The target is a Bacillus protein annotated as a transporter, or possibly one domain of it. Its binding site is mostly loop, bordered by short helical stretches, and mixes proline and other nonpolar surfaces with positively charged side chains.

Target sequence: MNNQFCSCQSDDAPNLLPPSNPPNVPSTFANPITTGQMKSWMCNCLGRWGYLRLYIPGTFGRNLWFFPTEVRRYDVSGYTWQDGHRFKVTYQYKQISNFMCFA

The binder is an antibody Fv with this starting sequence: VH: EVQLVESGGGLVQPGRSLRLSCAASGFTFRNEFMHWVRQAPGKGLEWVSGILTNSSNRGYADSVKGRFTISRDNAKNSLYLQMNSLRAEDTALYYCAKELDDEELIVHVFSVWGQGTMVTVSS VL: DIQMTQSPSSVSASVGDRVTITCRATQGIGPYLAWYQQKPGKAPKLLIYAASTLQSGVPSRFSGSGSGTDFTLTISSLQPEDFATYYCQQFGGSSLTFGGGTKVEIK

Modelled complex:
């Protein structure tokens, strides 16, 4: 099993804004994916905005734009976009149920 | 040895409050997703609540939303359940549970359980 | 939310018997199902997760199968220590829910 991290350079904070409209996600975006899929898709999304579903049991869940910068064994760091502002965040895979990259 | 020890159960009147505690040992508590699961006498299991490692995300079963609050103190290796506005249907043995770690899968299943603390809600 | 229906509610069996317990979900949950064993006065013990993955330390006579809505726990040759109540638990929906339990009793 590959335990290596993948990352952008630390100065690769997003200069581009995410798309102005939420993306059209398939109905399957509500379904969880494996940690291996998540890490692979996020590593293939370094330097680009993706769409992330935050969820744990007993919550509604929420979708947000997420720009991954460092994919680690148990968590991922990057930037999110909320109310016209970017925020540096770190999320644990246990709180992420799905992720899609947008080119 | 991984252990979870619940305490704080007892007999309370409907509408009153009770706070349960769970002392954890034998693992790195701050790294683990923790849960409460209850079992009414002679009945099956019911998930109550879960809390992520940093307390920022907390989930509740619909039956307890707005009445119960899960919390944790990572410095004390302790999990808590504040139970307000208690009802007769909250009568149960309350288990503290640790979620299974699996490096390949996100699973919300319970690998380690305590022995439970009994809560009885009766007039 | 997703409800789990377990059957049978009880089964009488002898040592050496093959025992099959089923769980049915009200909607598809993929493979996101676990099985637990609980003996009287004891906490539940995780047996199987992700429908078919055996938890460490669980004897190989226990197996799980299924995907979607229909799931099965099988004990290939019942042993004296296997007399207990068995619960399924889904983790494919918005909450976590358990089946009602199946009590395995000595005949």
């Amino acid at each position: 099993m590959n335990n290596q991290f993948c990352s952008c350079q630390s100065d690769d904070a997003p200069n581009l804004l995410p798309p102005s409209n939420p993306p059209n996600v398939p109905s399957t975006f509500a379904n969880p994916i494996t940690t291996g899929q998540m890490k692979s898709w996020m590593c293939n999304c370094l330097g680009r905005w993706g769409y992330l579903r935050l969820y744990i049991p007993g919550t509604f869940g929420r979708n947000l734009w997420f720009f991954p910068t460092e994919v680690r064994r148990y968590d991922v760091s990057g930037y999110t976009w909320q109310d016209g502002h970017r925020f540096k965040v770190t999320y644990q895979y246990k709180q992420i149920s799905n992720f899609m990259c947008f080119a | 040895e991984v252990q979870l020890v619940e305490s704080g159960g007892g007999l309370v009147q409907p509408g009153r409050s009770l706070r349960l505690s769970c002392a954890a040992s034998g693992f790195t508590f701050r790294n683990e997703f923790m849960h409460w699961v209850r079992q009414a006498p002679g009945k099956g299991l019911e998930w109550v609540s879960g809390i992520l490692t940093n307390s920022s995300n907390r989930g509740y079963a619909d039956s307890v939303k707005g009445r119960f609050t899960i919390s944790r103190d990572n410095a004390k290796n302790s999990l808590y359940l504040q139970m307000n506005s208690l009802r007769a249907e909250d009568t149960a043995l309350y288990y503290c549970a640790k979620e299974l770690d699996d490096e390949e899968l996100i699973v919300h299943v319970f690998s380690v359980w305590g022995q439970g603390t009994m809560v009885t809600v009766s007039s | 939310d997703i409800q789990m229906t377990q059957s049978p509610s009880s089964v009488s069996a002898s040592v050496g018997d093959r025992v099959t317990i089923t769980c049915r979900a009200t909607q598809g949950i993929g493979p996101y199902l676990a099985w637990y064993q609980q003996k009287p006065g004891k906490a539940p013990k995780l047996l199987i997760y992700a429908a078919s993955t055996l938890q460490s330390g669980v004897p190989s006579r226990f197996s799980g199968s299924g995907s979607g809505t229909d799931f099965t726990l099988t004990i290939s040759s019942l042993q004296p220590e296997d007399f207990a109540t068995y619960y399924c638990q889904q983790f494919g929906g918005s909450s976590l829910t358990f089946g009602g339990g199946t009590k395995v009793e000595i005949k």

All structures and binding outcomes here are computed, not measured. Numbering runs sequentially along each chain. Binder residues carry the prefix VH or VL, and residues without one belong to the target. Each variant is compared with its parent, the best design up to that point.

At the start, VH F33, VH W47, VH H108 and VL L96 gather around the target's I56–G58 loop. In the third heavy-chain loop (CDR-H3), VH D101 and VH E103 form salt bridges with K94 and R73 respectively, while VL Y32 rests on P32.

## Variant 1: VH 103

VH E103->D is predicted to be a neutral change. The glutamate lies against R73, pairs with its charge and hydrogen-bonds to Y74. Aspartate, one methylene shorter, keeps only the salt bridge, which suggests that charge matters more here than reach. The parent stays.

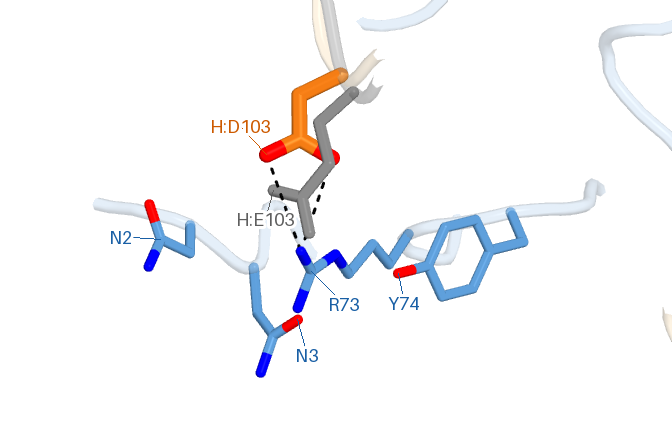
VH E103->D near target R73 and Y74, with the old side chain gray, the new one orange and target residues blue. Only one of the repeated predictions is pictured each time, with dashes for its possible hydrogen bonds; the text goes by what most predictions agree on, which may be fewer bonds.

## Variant 2: VH 58, VL 30 and VL 92

With VH R58->A + VL G30->Y + VL G92->Y, the binder is expected to hold the target more strongly. VL G92 in CDR-L3 has no steady contact, whereas the tyrosine hydrogen-bonds to N31 and packs on P32. An aromatic ring is a natural partner for proline's flat face. VH 58 only grazes I56 and T59 in either form, and VL 30 makes no lasting contact. VL Y92 is thus the likeliest source of the gain, though it is not tested alone. All three swaps are carried forward.

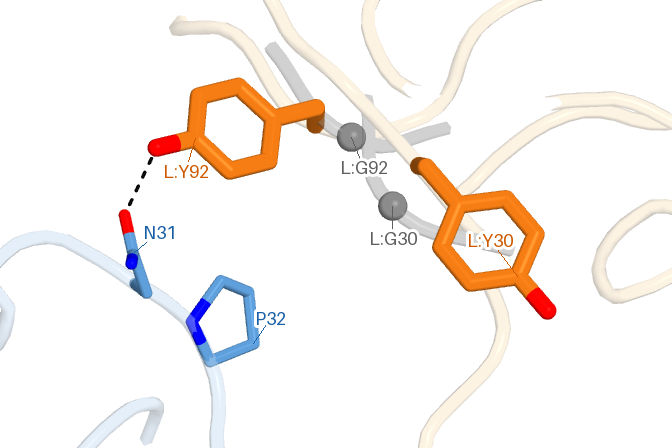
VL G92->Y and VL G30->Y, shown with target N31 and P32.

## Variant 3: VH 33, 99 and 105

VH F33->W + VH E99->Y + VH L105->H makes the modelled binder far less sticky. In the parent, VH F33 packs on K94, VH E99 sits at the edge of that lysine, and VH L105 brushes T34 and T35. The variant has no reliable pose. Two larger rings may crowd K94 while a nearby negative charge disappears, but the swaps cannot be judged separately. None is kept.

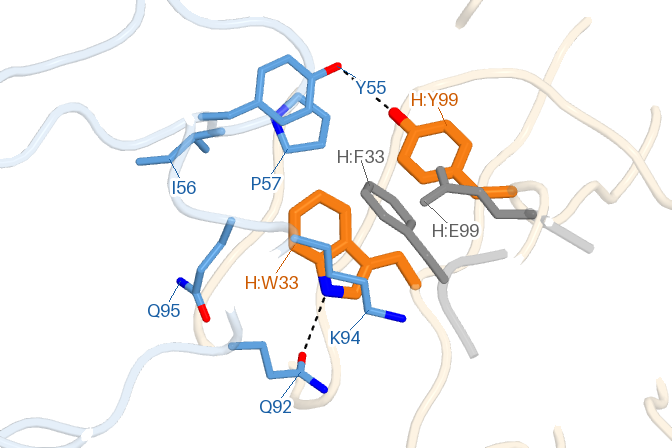
VH F33->W and VH E99->Y amid target Y55, I56, P57, K94 and Q95.

## Variant 4: VL 93

VL G93->I probably improves binding, according to the prediction. The glycine makes a backbone hydrogen bond to Y55. Isoleucine instead lightly touches A30, P32 and Y55, and VH L52 loses its packing on I56. These contacts do not readily explain the gain. A branched side chain may restrain CDR-L3 or cover a little nonpolar surface. This variant becomes the parent.

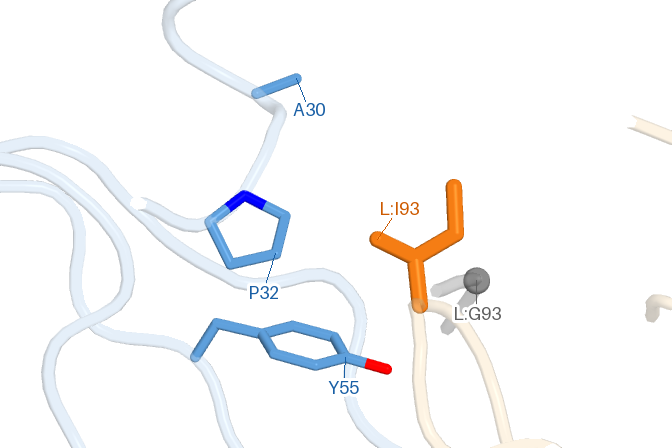
VL G93->I beside target A30, P32 and Y55.

## Variant 5: VH 57, VH 99 and VL 92

The binder with VH N57->H + VH E99->Q + VL Y92->L is predicted to fall far behind the parent. VH E99 forms a salt bridge with K94 in the current parent, which uncharged glutamine cannot do. Leucine at VL 92 gives up the hydrogen bond to N31 and the packing on N31 and P32. VH 57 remains marginal. The pose shifts, taking VH F33 off I56 and P57, and VH H108 off P57. Either the lost charge or the lost ring could contribute, and the parent stands.

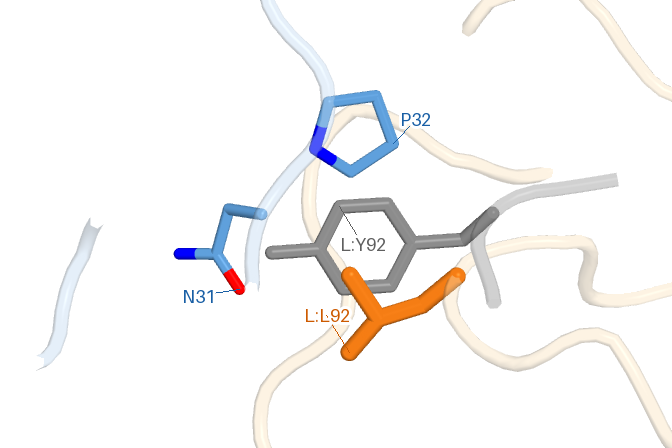
VL Y92->L next to target N31 and P32.

## Variant 6: VH 52, 104 and 108

VH L52->H + VH E104->N + VH H108->L amounts to a large predicted setback. VH 52 leaves Q92 and Q95 for P57, while VH 108 slides from P57 to G58. As the binder repositions, VH W47 loses P57 and the VH E99 salt bridge with K94 breaks. VH 104 keeps its backbone bond to T35, so the other two swaps are the more plausible causes. The variant is dropped.

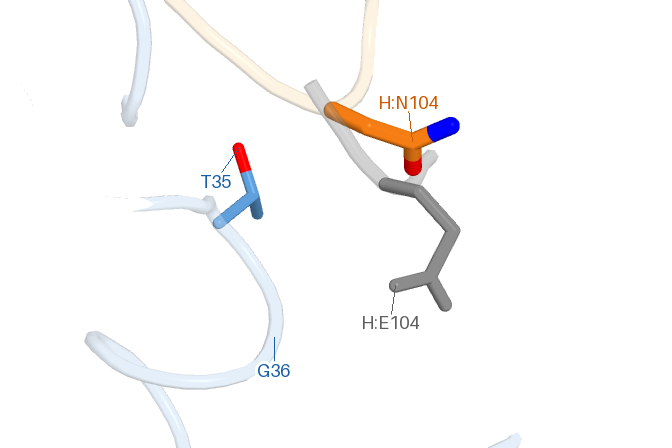
VH E104->N alongside target T35 and G36.

## Variant 7: VH 31, VH 59 and VL 93

Given VH N31->G + VH G59->E + VL I93->L, the binder is expected to bind much more weakly. All three original residues make only light contact: VH N31 with Q92, VH G59 with the I56–T59 loop, and VL I93 with A30, P32 and Y55. Yet no dependable pose emerges. One possibility is that the target loop passes too close to VH 59 to leave room for glutamate. The parent is retained.

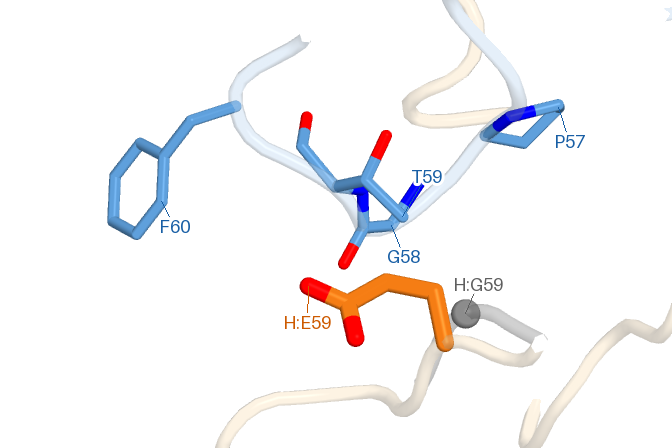
VH G59->E, laid onto the parent's pose, with target P57, G58, T59 and F60.

## Variant 8: VH 33, 59 and 103

VH F33->Y + VH G59->V + VH E103->L leaves the binder far less adhesive in the model. Tyrosine adds a hydroxyl to a ring that packs on I56, P57 and K94. Valine adds bulk beside the target loop, and leucine can neither pair with R73 nor hydrogen-bond to Y74. The pose is again unresolved. This fits a need for glycine at VH 59 without proving it, and the swaps are discarded.

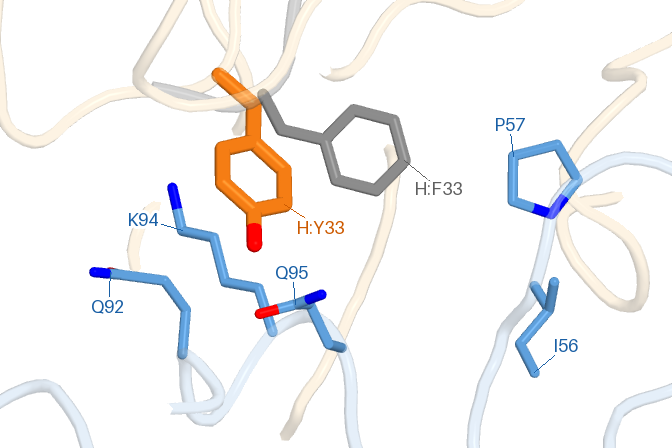
VH F33->Y among target I56, P57, Q92, K94 and Q95.

## Variant 9: VH 104

VH E104->D probably makes no difference to predicted binding. The glutamate's hydrogen bond to T35 runs from backbone to backbone. With aspartate it gives way to light contact with T34, T35 and G36, so that bond appears dispensable. The parent keeps glutamate.

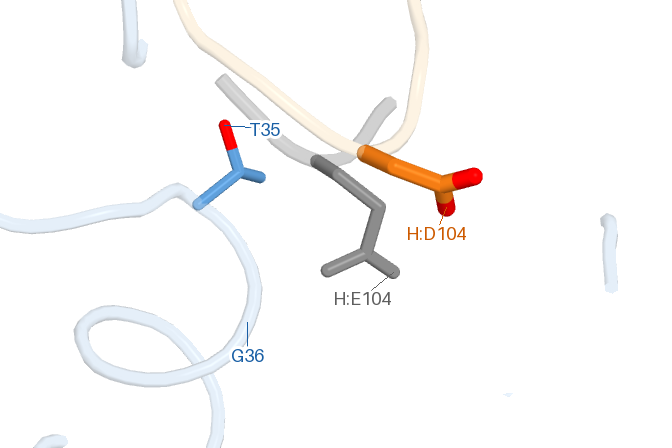
VH E104->D close to target T35 and G36.

## Variant 10: VH 52, VH 100 and VL 93

The binder with VH L52->A + VH L100->E + VL I93->V roughly matches the parent in computed binding. Alanine gives up the packing on Q92 and Q95. VH 100 bonds to K94 through its backbone, which glutamate preserves, and valine grazes the same residues as isoleucine. VH F33 trades I56 and P57 for Q95, while VH N57 settles on I56 and VH Y60 gains a backbone bond to G58. Gains and losses may cancel. The parent is unchanged.

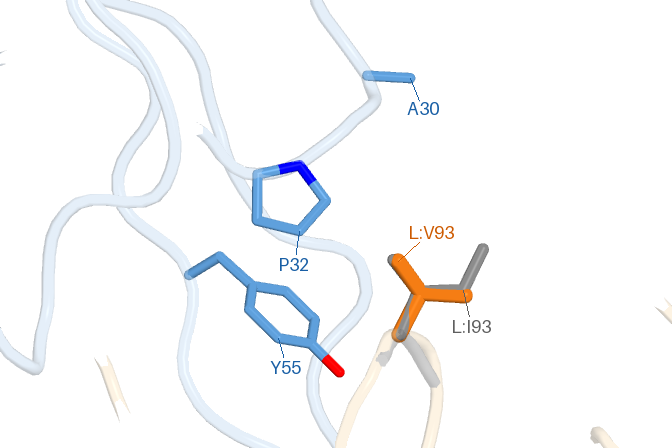
VL I93->V facing target A30, P32 and Y55.

## Variant 11: VH 33

VH F33->L is a predicted setback. The phenylalanine in CDR-H1 spans I56, P57 and K94, joining two separate stretches of the target, but leucine packs only on K94. VH L52 picks up I56, and VL Y92 loses its packing on N31. Because this swap stands alone, it suggests that hydrophobicity is not enough and that the ring's broad, flat shape matters. Phenylalanine stays.

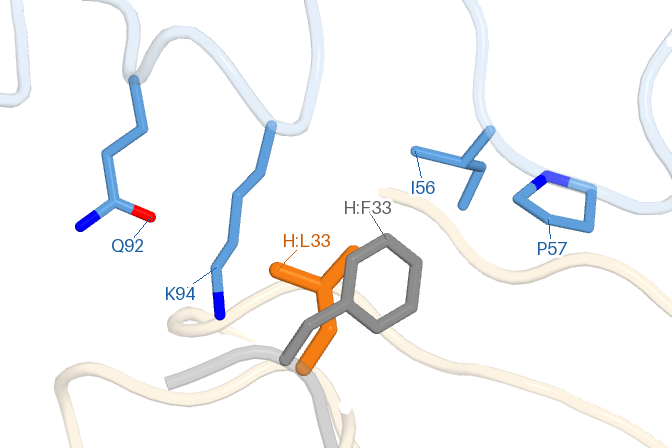
VH F33->L with target I56, P57, Q92 and K94.

## Variant 12: VH 55

Edited by VH S55->P, the binder is expected to bind more strongly. Neither residue makes steady contact with the target, so the contacts offer no explanation. Proline restricts backbone rotation and may hold CDR-H2 in a useful shape. The swap joins the parent.

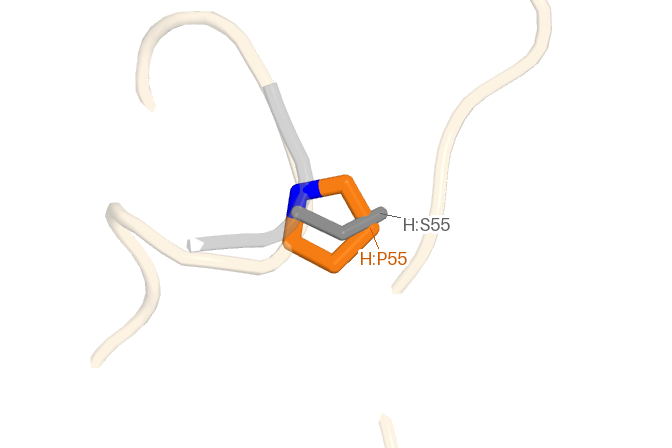
VH S55->P, with no target residue near enough to be drawn.

## Variant 13: VH 31

VH N31->D renders the modelled binder about as sticky as before. Both residues only skim Q92. The added negative charge finds no partner, which may be why it has so little effect. Asparagine remains.

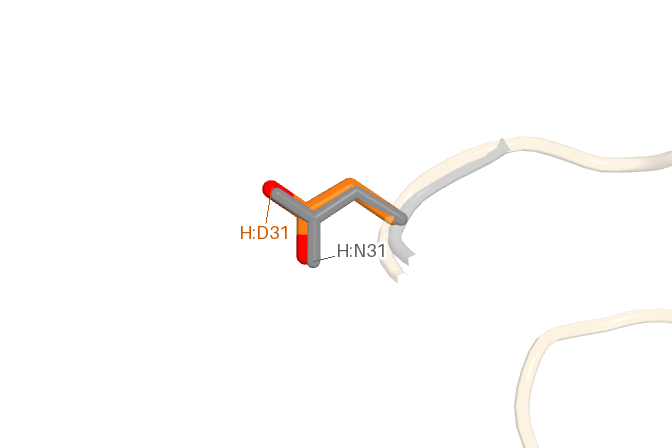
VH N31->D, with no target residue within drawing range.

## Variant 14: VH 33, VL 92 and VL 96

VH F33->I + VL Y92->H + VL L96->W probably impairs binding severely, by the model's estimate. Isoleucine keeps K94 but exchanges I56 and P57 for Y55. Histidine preserves the hydrogen bond to N31 without tyrosine's packing on N31 and P32. The bulky tryptophan reaches Y55 as well as P57. The pose shifts, and K94 loses its bonds to VH E99 and VH L100. New ones from VH N31 and VH E32 apparently do not compensate, and the parent stands.

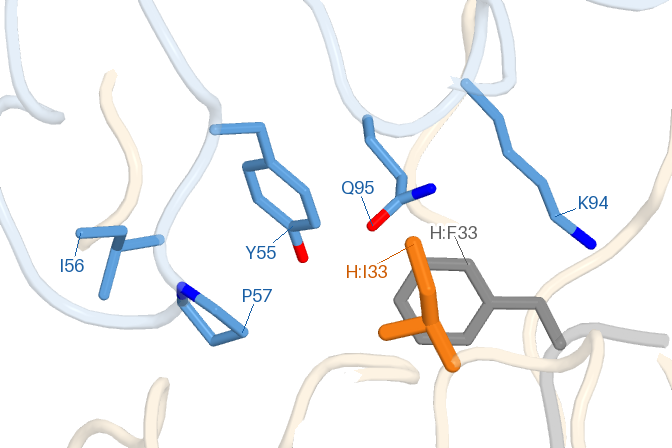
VH F33->I surrounded by target Y55, I56, P57, K94 and Q95.

## Variant 15: VH 57

The binder with VH N57->L is predicted to underperform the parent. Asparagine and leucine both make only glancing contact with I56 and Q95, so the contacts leave the loss unexplained. The small polar residue may better suit the shape or solvent exposure of CDR-H2. The swap is not kept.

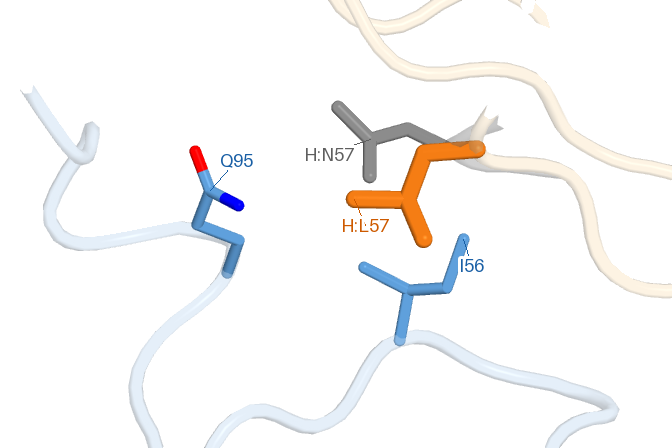
VH N57->L near target I56 and Q95.

## The resulting design

The best design is variant 12, which carries VH S55->P + VH R58->A + VL G30->Y + VL G92->Y + VL G93->I. Its predicted binding is far better than that of the starting design, and its modelled interface is moderately confident.

Final sequence: VH: EVQLVESGGGLVQPGRSLRLSCAASGFTFRNEFMHWVRQAPGKGLEWVSGILTNPSNAGYADSVKGRFTISRDNAKNSLYLQMNSLRAEDTALYYCAKELDDEELIVHVFSVWGQGTMVTVSS VL: DIQMTQSPSSVSASVGDRVTITCRATQGIYPYLAWYQQKPGKAPKLLIYAASTLQSGVPSRFSGSGSGTDFTLTISSLQPEDFATYYCQQFYISSLTFGGGTKVEIK

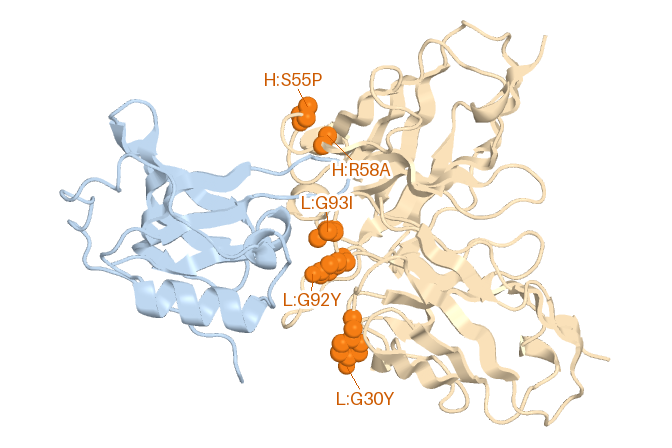
The final complex, with the target pale blue, the binder pale orange and the side chains that differ from the start as orange spheres.

## What this target wants

The predictions favor a binder that grips the I56–G58 loop and K94 together. Phenylalanine at VH 33 spans both, while VH W47, VH H108 and VL L96 pack around P57. Acidic side chains in CDR-H3 meet the target's positive charges: VH E99 and VH D101 at K94, and glutamate or aspartate at VH 103 for R73.

On the light chain, the favored designs place tyrosine at VL 92 against N31 and P32, with a branched nonpolar residue such as isoleucine at VL 93. In CDR-H2, the predictions prefer proline at VH 55, despite its lack of steady contact. Aspartate is tolerated at VH 31 and VH 104.

The clearest things to avoid are leucine at VH 33 or VH 57, each of which weakens predicted binding alone. Other warnings come only from combined swaps and are less certain: adding a side chain at VH 59, removing the charge at VH 99 or VH 103, replacing VL Y92, and reshaping the side chains around P57.